Student: What surface does this minibinder cover on its target, the bacterial ADP-ribosylation/crystallin J1?

The target sequence is: METITCYRPTGQKELDLVEASGFKKWPPRLPEQPIFYPVTNEQYAFELTQWNVTDFGKGYVTRFEVNKAFMARYPLKTVGAKGHTEWWIPAEDLDELNENIVGKIEVIGYVE

The 69-residue starting binder is: QSEEELKELERNAEEAAEDLLEIMKKKGVSKKYVRKFKRLIKKALKSKDKVKALQRVIFLLHNGYLLDQ

In silico complex, binder last:
């Protein structure tokens, strides 16, 4: 099975829910959040989690593998420079994304 | 060359923010939150660092606390 490596900057509240799932699932989006935004690279995730430091005093970077065929359904969005790329996964597809995670969601960085 | 590169970065960020606004409207996000997001985009477009400001506005949706207000 081929996978795509995804990254996500996250705060403590979301990470606590991820931990409660056994590091297997991202929590559902709020009704006002139509998109789930994994990013394509570690550097961008570390840049973004600095805002978790600004907002909450600490930030995390996570890494997870998703089935390649599933991720191929979604286009990449560039939100700045070339390395500022992310997938926009509709919130209604998040349960399916979770079922297509291979292995566990890993915490790869912590900043404060 | 550097000026052209900056304009492209700004265009990418602006398009992403506008696309997200349209998705929010189409998905039926409350008008209160759509107006709030739109105001934040408008403010970001007047910033000295427009790209970073727009990325910041988009990022606030990642954590949901923008929408909890």
């Amino acid at each position: 099975m081929e996978t795509i490596t995804c990254y996500r900057p996250t705060g403590q509240k979301e990470l606590d829910l991820v931990e409660a799932s056994g590091f297997k699932k991202w929590p559902p989006r709020l009704p006002e959040q139509p998109i789930f935004y994994p990013v394509t690279n570690e550097q961008y995730a570390f840049e973004l989690t600095q805002w978790n430091v600004t907002d909450f005093g600490k930030g995390y970077v996570t890494r997870f593998e998703v089935n390649k065929a599933f991720m191929a359904r979604y286009p990449l969005k560039t939100v700045g420079a070339k390395g500022h790329t992310e997938w926009w996964i509709p919130a209604e597809d998040l349960d399916e994304l979770n079922e297509n995670i291979v292995g566990k969601i890993e915490v790869i960085g912590y900043v404060e | 060359q550097s000026e052209e590169e900056l304009k492209e970065l700004e265009r990418n960020a602006e398009e992403a923010a506008e696309d997200l606004l349209e998705i929010m409207k189409k998905k039926g996000v409350s008008k209160k939150y759509v107006r709030k997001f739109k105001r934040l985009i408008k403010k970001a477009l007047k910033s000295k660092d427009k790209v970073k400001a727009l990325q910041r506005v988009i990022f606030l949706l990642h954590n949901g606390y923008l929408l909890d207000q």

Tutor: It covers a helical face and neighboring loops, where aromatic side chains lie among charged ones, mostly acidic. The binder's first and third helices supply most of the contact. All the structures and binding effects here come from computation, not measurement. Each mutant is built on the best design so far, called the reference, and compared with it.

Student: What does I23→M do in the binder's first helix?

Tutor: I23 rests against target P34, I35 and W88. With methionine, computed binding goes down. Of those partners only I35 remains, and binder N63 loses its hydrogen bond to target N52. Branched isoleucine probably fills this hydrophobic patch better than a flexible chain.

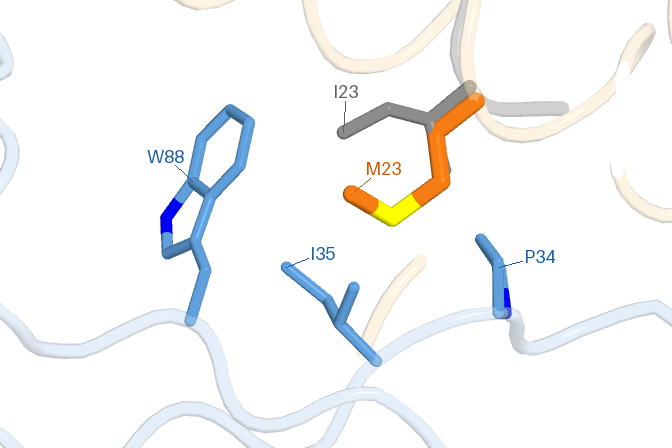
I23→M beside target P34, I35 and W88, with the old side chain gray, the new one orange and target residues blue. In every panel, a dashed line is a polar contact in that particular model; the description keeps to bonds found in a majority of the models.

Student: And F59→G, in the third helix?

Tutor: F59 lies against target L48 and W51. This mutant is less likely to bind, by the model. Glycine makes no lasting contact, and binder Q55 lets go of target W51 and V79. Losing the ring likely costs packing, and glycine may also loosen the helix.

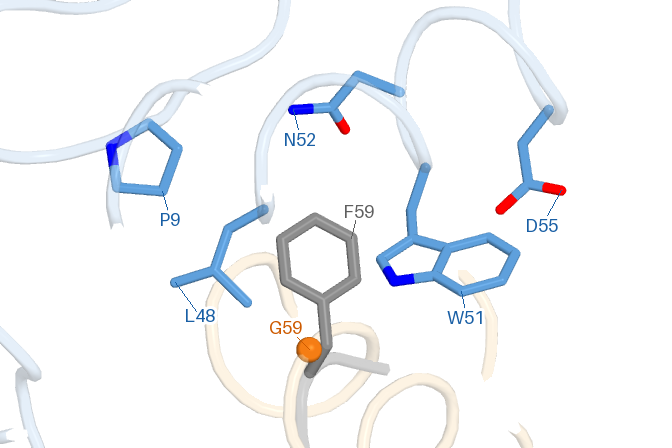
F59→G with target L48, W51, N52 and D55.

Student: What about R56→W, a turn away?

Tutor: R56 leans on target W51 and forms a salt bridge with target D55. Predicted binding is reduced. Tryptophan still meets W51 but cannot replace the charge pairing, which may be the main cost. Binder F59 also slips off target L48.

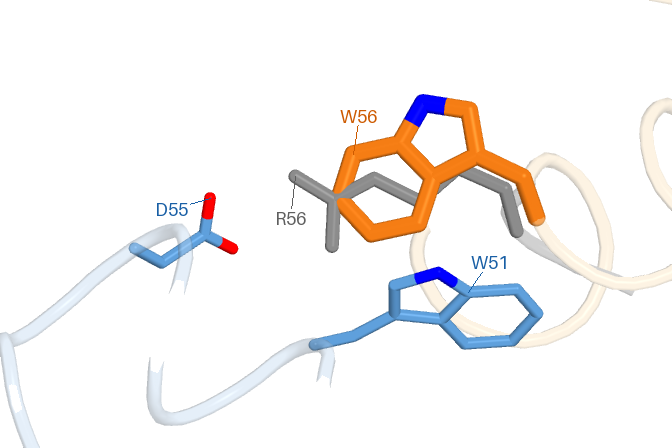
R56→W next to target W51 and D55.

Student: How does I58→Q/G64→A fare?

Tutor: I58, in the third helix, only grazes target Y37, V79 and E86, while G64, in the fourth, brushes target L30 and Q33. Computed binding goes up, and this mutant becomes the reference. A64 settles against target Q33, and binder Q55 trades its hydrogen bonds to target V79 and H84 for ones to E47 and W51. Q58 makes only light contact, though a polar amide may suit the vicinity of acidic E86. This comparison alone cannot separate the edits.

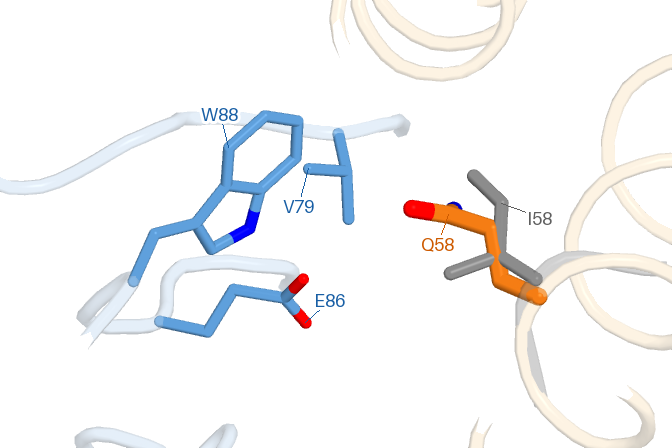
I58→Q among target V79, E86 and W88.

Student: What happens with V29→R?

Tutor: V29, in the loop after the binder's first helix, touches target E32. The predicted effect is negative. Arginine keeps that contact, reaches target P34 and hydrogen-bonds to the backbone of target P31 and E32, so the contacts don't explain the decline. Perhaps immobilizing a long, charged chain costs more than those bonds return.

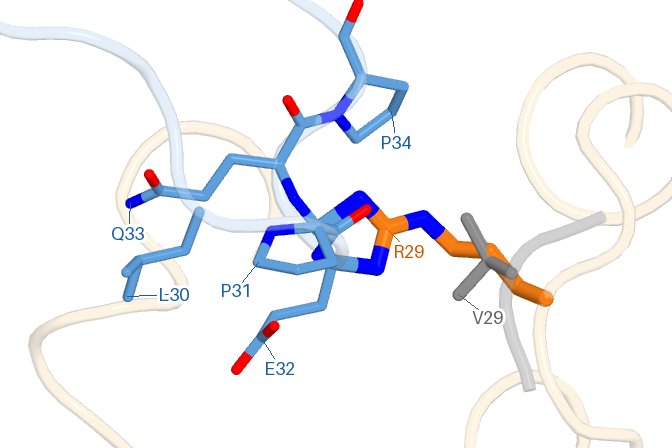
V29→R along the target loop from L30 to P34.

Student: And R56→I/H62→Y, both in the third helix?

Tutor: R56 engages target W51 and D55, while H62 sits against target Y37 and makes a backbone hydrogen bond with target Q33. Predicted binding is greatly reduced. The binder shifts on the target, neither new residue holds a steady contact, and binder F59 leaves W51. The lost salt bridge and the larger ring at 62 could both contribute.

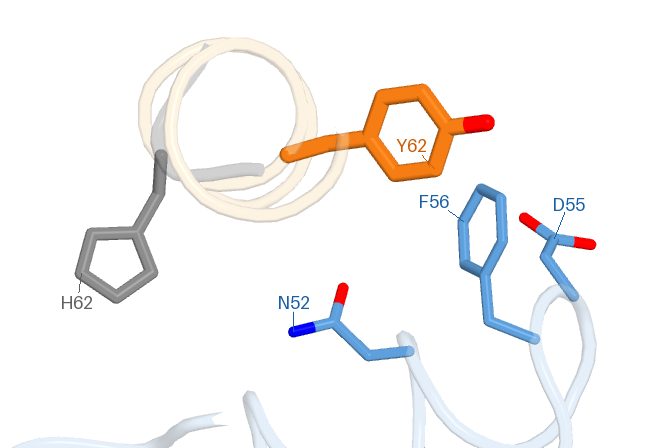
H62→Y near target N52, D55 and F56, with the old binder laid onto the new pose.

Student: What does L66→F do in the fourth helix?

Tutor: L66 contacts target D55 and F56. Predicted binding is essentially unchanged, so leucine stays. Phenylalanine keeps F56 and touches target K13 in place of D55, plausibly an even trade.

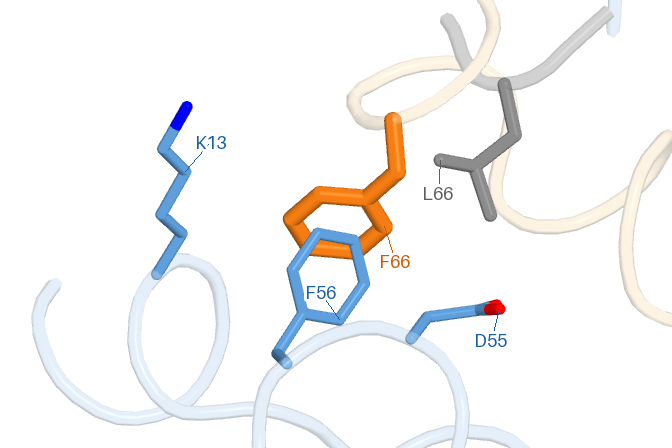
L66→F with target K13, D55 and F56.

Student: How about K27→L/Y33→E?

Tutor: K27, in the first helix, touches target P34 and forms a salt bridge with target E92. Y33, in the second, rests on target E32. The model makes this mutant less likely to bind. Both new residues keep the packing, but the salt bridge disappears and binder E33 puts a negative charge beside acidic E32. Either change could be responsible.

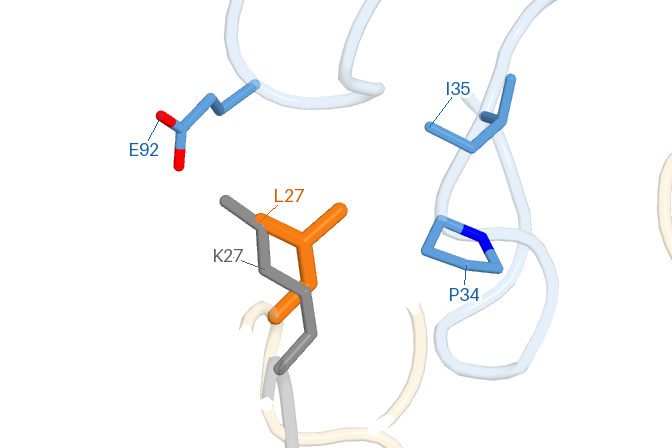
K27→L beside target P34, I35 and E92.

Student: What comes of L9→A, early in the first helix?

Tutor: L9 lies on G80 and A81 in a target loop. Predicted binding is improved, and A9 joins the reference. Alanine touches only A81, and nothing new appears elsewhere, so the contacts leave the gain unexplained.

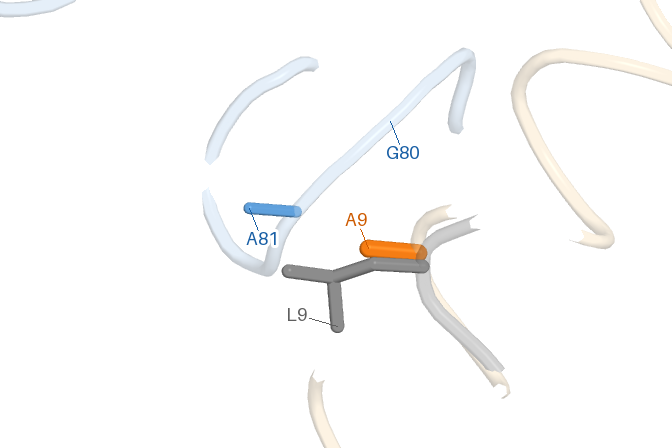
L9→A against target G80 and A81.

Student: And L60→R/L67→V?

Tutor: These leucines, in the third and fourth helices, have no stable contact with the target in the reference. Computed binding stays about level, and neither edit is kept. Binder Y65 picks up target E14 and L17, but the new residues themselves remain unengaged, which probably explains the tolerance.

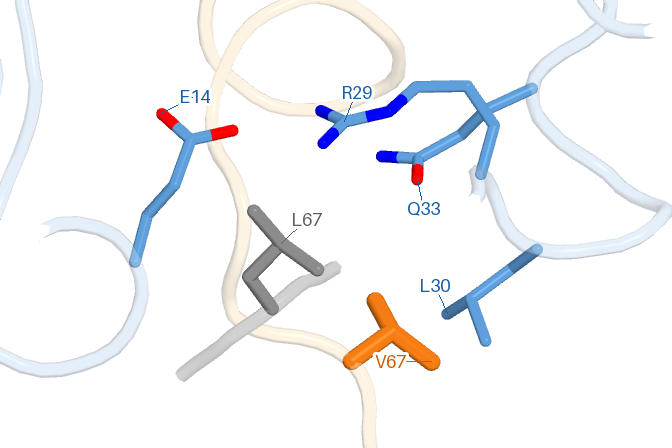
L67→V with target E14, R29, L30 and Q33.

Student: What if A64→G puts the original glycine back?

Tutor: In the current reference, A64 has no consistent partner on the target. The predicted effect is neutral, so alanine remains. Glycine just skims target L30, E32 and Q33. This suggests that I58→Q supplies most of the benefit of the earlier paired edit.

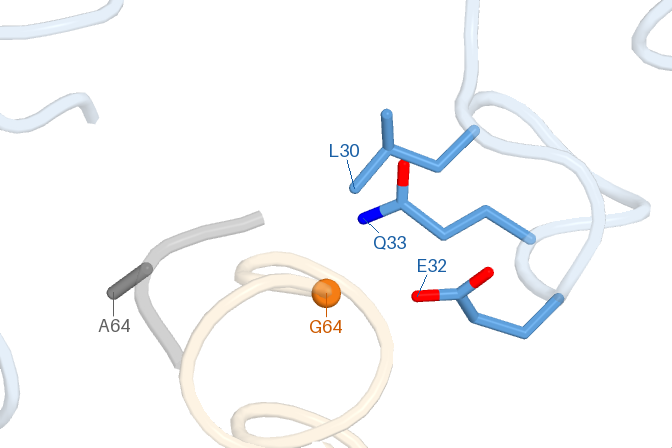
A64→G near target L30, E32 and Q33, with the old binder superimposed on the new pose.

Student: What about L61→G, in the third helix?

Tutor: L61 makes only glancing contact with target E32, Q33 and Y37. The mutant is more likely to bind, by the model, and becomes the reference. Glycine itself hardly meets the target, but binder H62 gains packing against target I35 and W88. Binder Q58 also switches its hydrogen bond from target E86 to the backbone of target V79. Removing the leucine may give these neighbors room to settle.

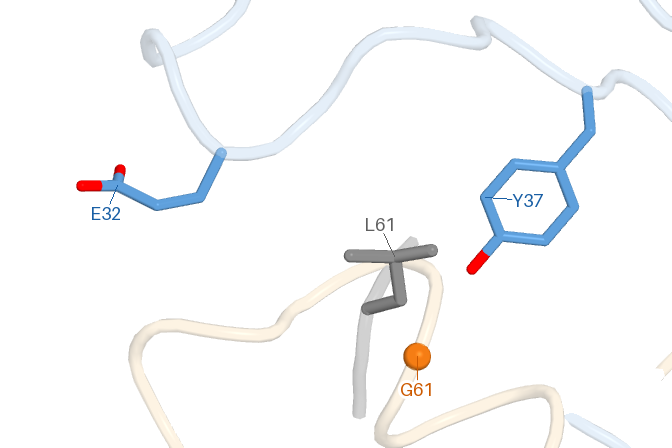
L61→G beside target E32 and Y37.

Student: How does Q58→Y compare with that?

Tutor: Q58 holds that hydrogen bond to the V79 backbone. Computed binding goes down. Tyrosine presses against target V79, E86 and W88 and hydrogen-bonds to the last two, but the backbone bond is gone. Binder H62 also loses W88, and binder N63 its bond to target Q33. The ring may make its contacts at its neighbors' expense.

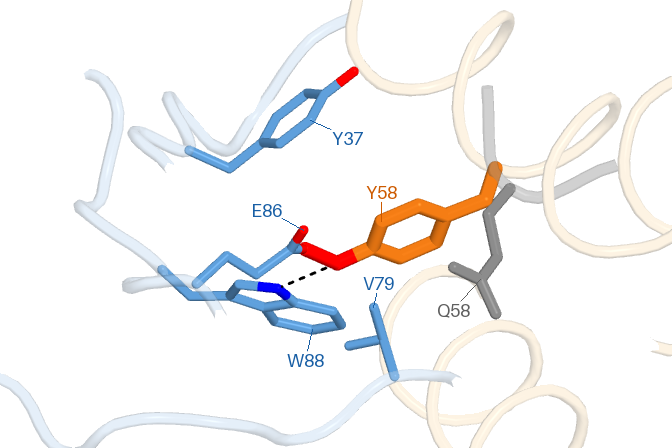
Q58→Y among target Y37, V79, E86 and W88.

Student: And F59→S?

Tutor: F59 now sits against target W51 and N52. The predicted effect is negative. Serine retains only W51, and binder Q58 and N63 lose their bonds to target V79 and Q33. Like glycine, it seems too small to support this part of the interface.

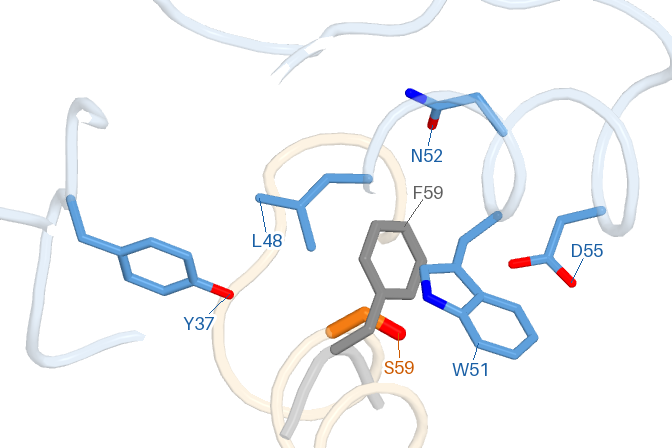
F59→S with target L48, W51 and N52.

Student: What does A9→Y do?

Tutor: A9 touches just target A81. Predicted binding is about the same, and the reference keeps alanine. Tyrosine spreads across target G80, A81 and K82 without evident benefit. Since a large ring does as well as alanine, small size alone is unlikely to explain alanine's advantage over leucine.

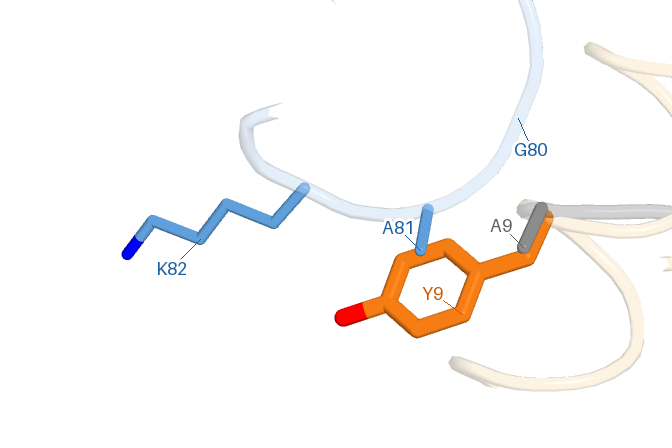
A9→Y along target G80, A81 and K82.

Student: What about Q58→H/L66→F?

Tutor: Q58 bonds to the backbone of target V79, and L66 rests on target D55 and F56. Together the edits reduce predicted binding. Histidine contacts target V79, E86 and W88, bonding to E86 instead of the backbone, while F66 finds no steady partner. The neutral result for L66→F alone and the decline with Y58 point toward histidine, although that L66→F mutant comes from an earlier reference.

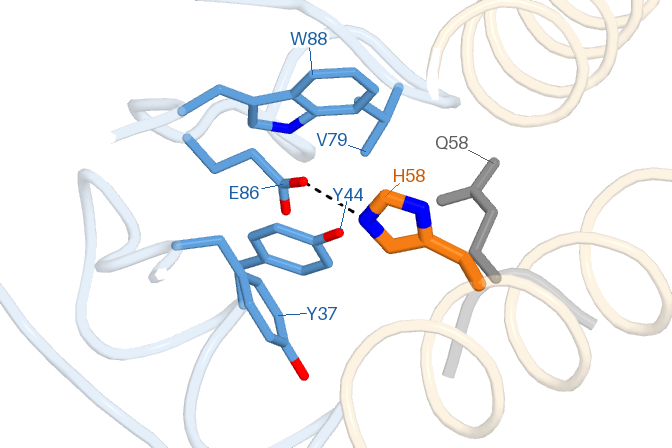
Q58→H with target Y37, Y44, V79, E86 and W88.

Student: How does F59→N fare?

Tutor: The reference ring covers target W51 and N52. With asparagine, computed binding falls. It touches W51 and hydrogen-bonds to N52, yet binder Q58 and N63 lose the same bonds as with serine. Taken with the glycine and serine mutants, this suggests the site needs a broad hydrophobic surface that one hydrogen bond cannot replace.

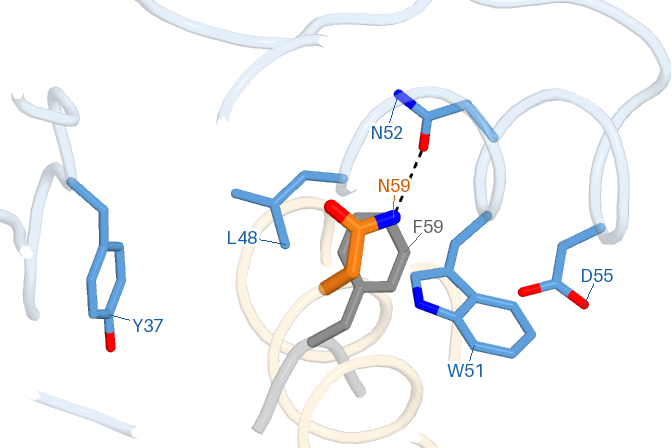
F59→N near target L48, W51, N52 and D55.

Student: And K52→R, in the binder's third helix?

Tutor: K52 lies along target W51. The model finds the mutant about as likely to bind, so lysine stays. Arginine makes the same contact, presumably because either long side chain can rest on the indole ring.

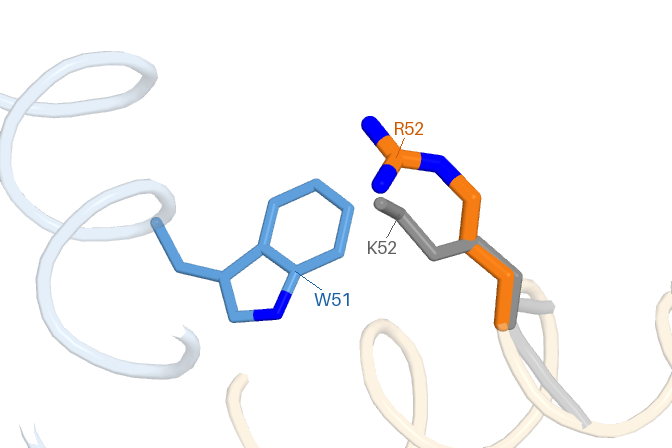
K52→R against target W51.

Student: What happens with Y33→K?

Tutor: Y33 leans on target E32. Predicted binding is effectively unchanged, and the edit is not carried forward. Lysine keeps the packing and adds a salt bridge to E32, while binder A64 and Y65 gain backbone hydrogen bonds with that residue. These polar contacts may do little more than replace interactions with water.

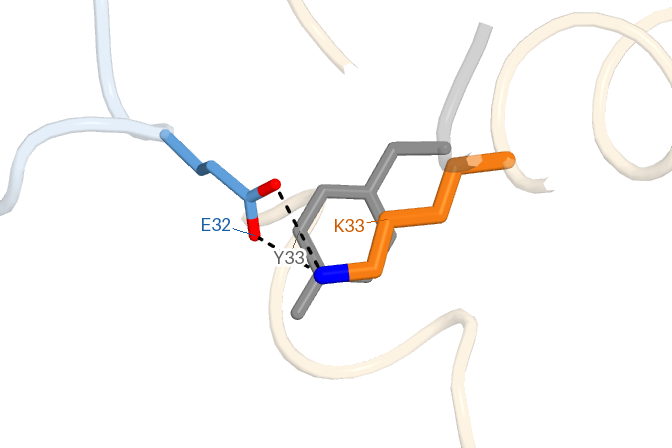
Y33→K next to target E32.

Student: Which design ranks best overall?

Tutor: The one carrying L9→A/I58→Q/L61→G/G64→A, which is far more likely to bind than the start, by the model, and has a confidently predicted interface.

Its sequence is: QSEEELKEAERNAEEAAEDLLEIMKKKGVSKKYVRKFKRLIKKALKSKDKVKALQRVQFLGHNAYLLDQ

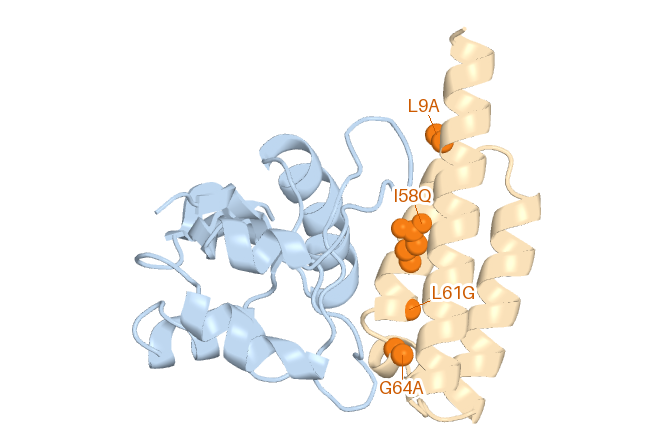
The whole final complex, with the target pale blue, the binder pale orange and side chains that differ from the start as orange spheres.

Student: So what does this target want from a binder?

Tutor: The predictions favor a hydrophobic center, with a large ring at binder position 59 against target W51 and branched I23 against target P34, I35 and W88. Around it, they favor keeping the charge pairs of binder R56 with target D55 and, less certainly, binder K27 with target E92. Binder D19 also pairs with target K77, though no mutant tests it.

In the third helix, they favor glutamine at 58, bonded to the backbone of target V79, and glycine at 61, which appears to let binder H62 nestle among target I35, Y37 and W88. Binder position 9 does better with alanine than leucine and also accepts tyrosine, while positions 52, 60, 64 and 67 tolerate the alternatives tried.

The predictions argue against small or polar residues at 59, rings at 58, methionine at 23, arginine at 29 and an uncharged residue at 56. They favor side chains that leave their neighbors' contacts intact over those that merely add contacts of their own.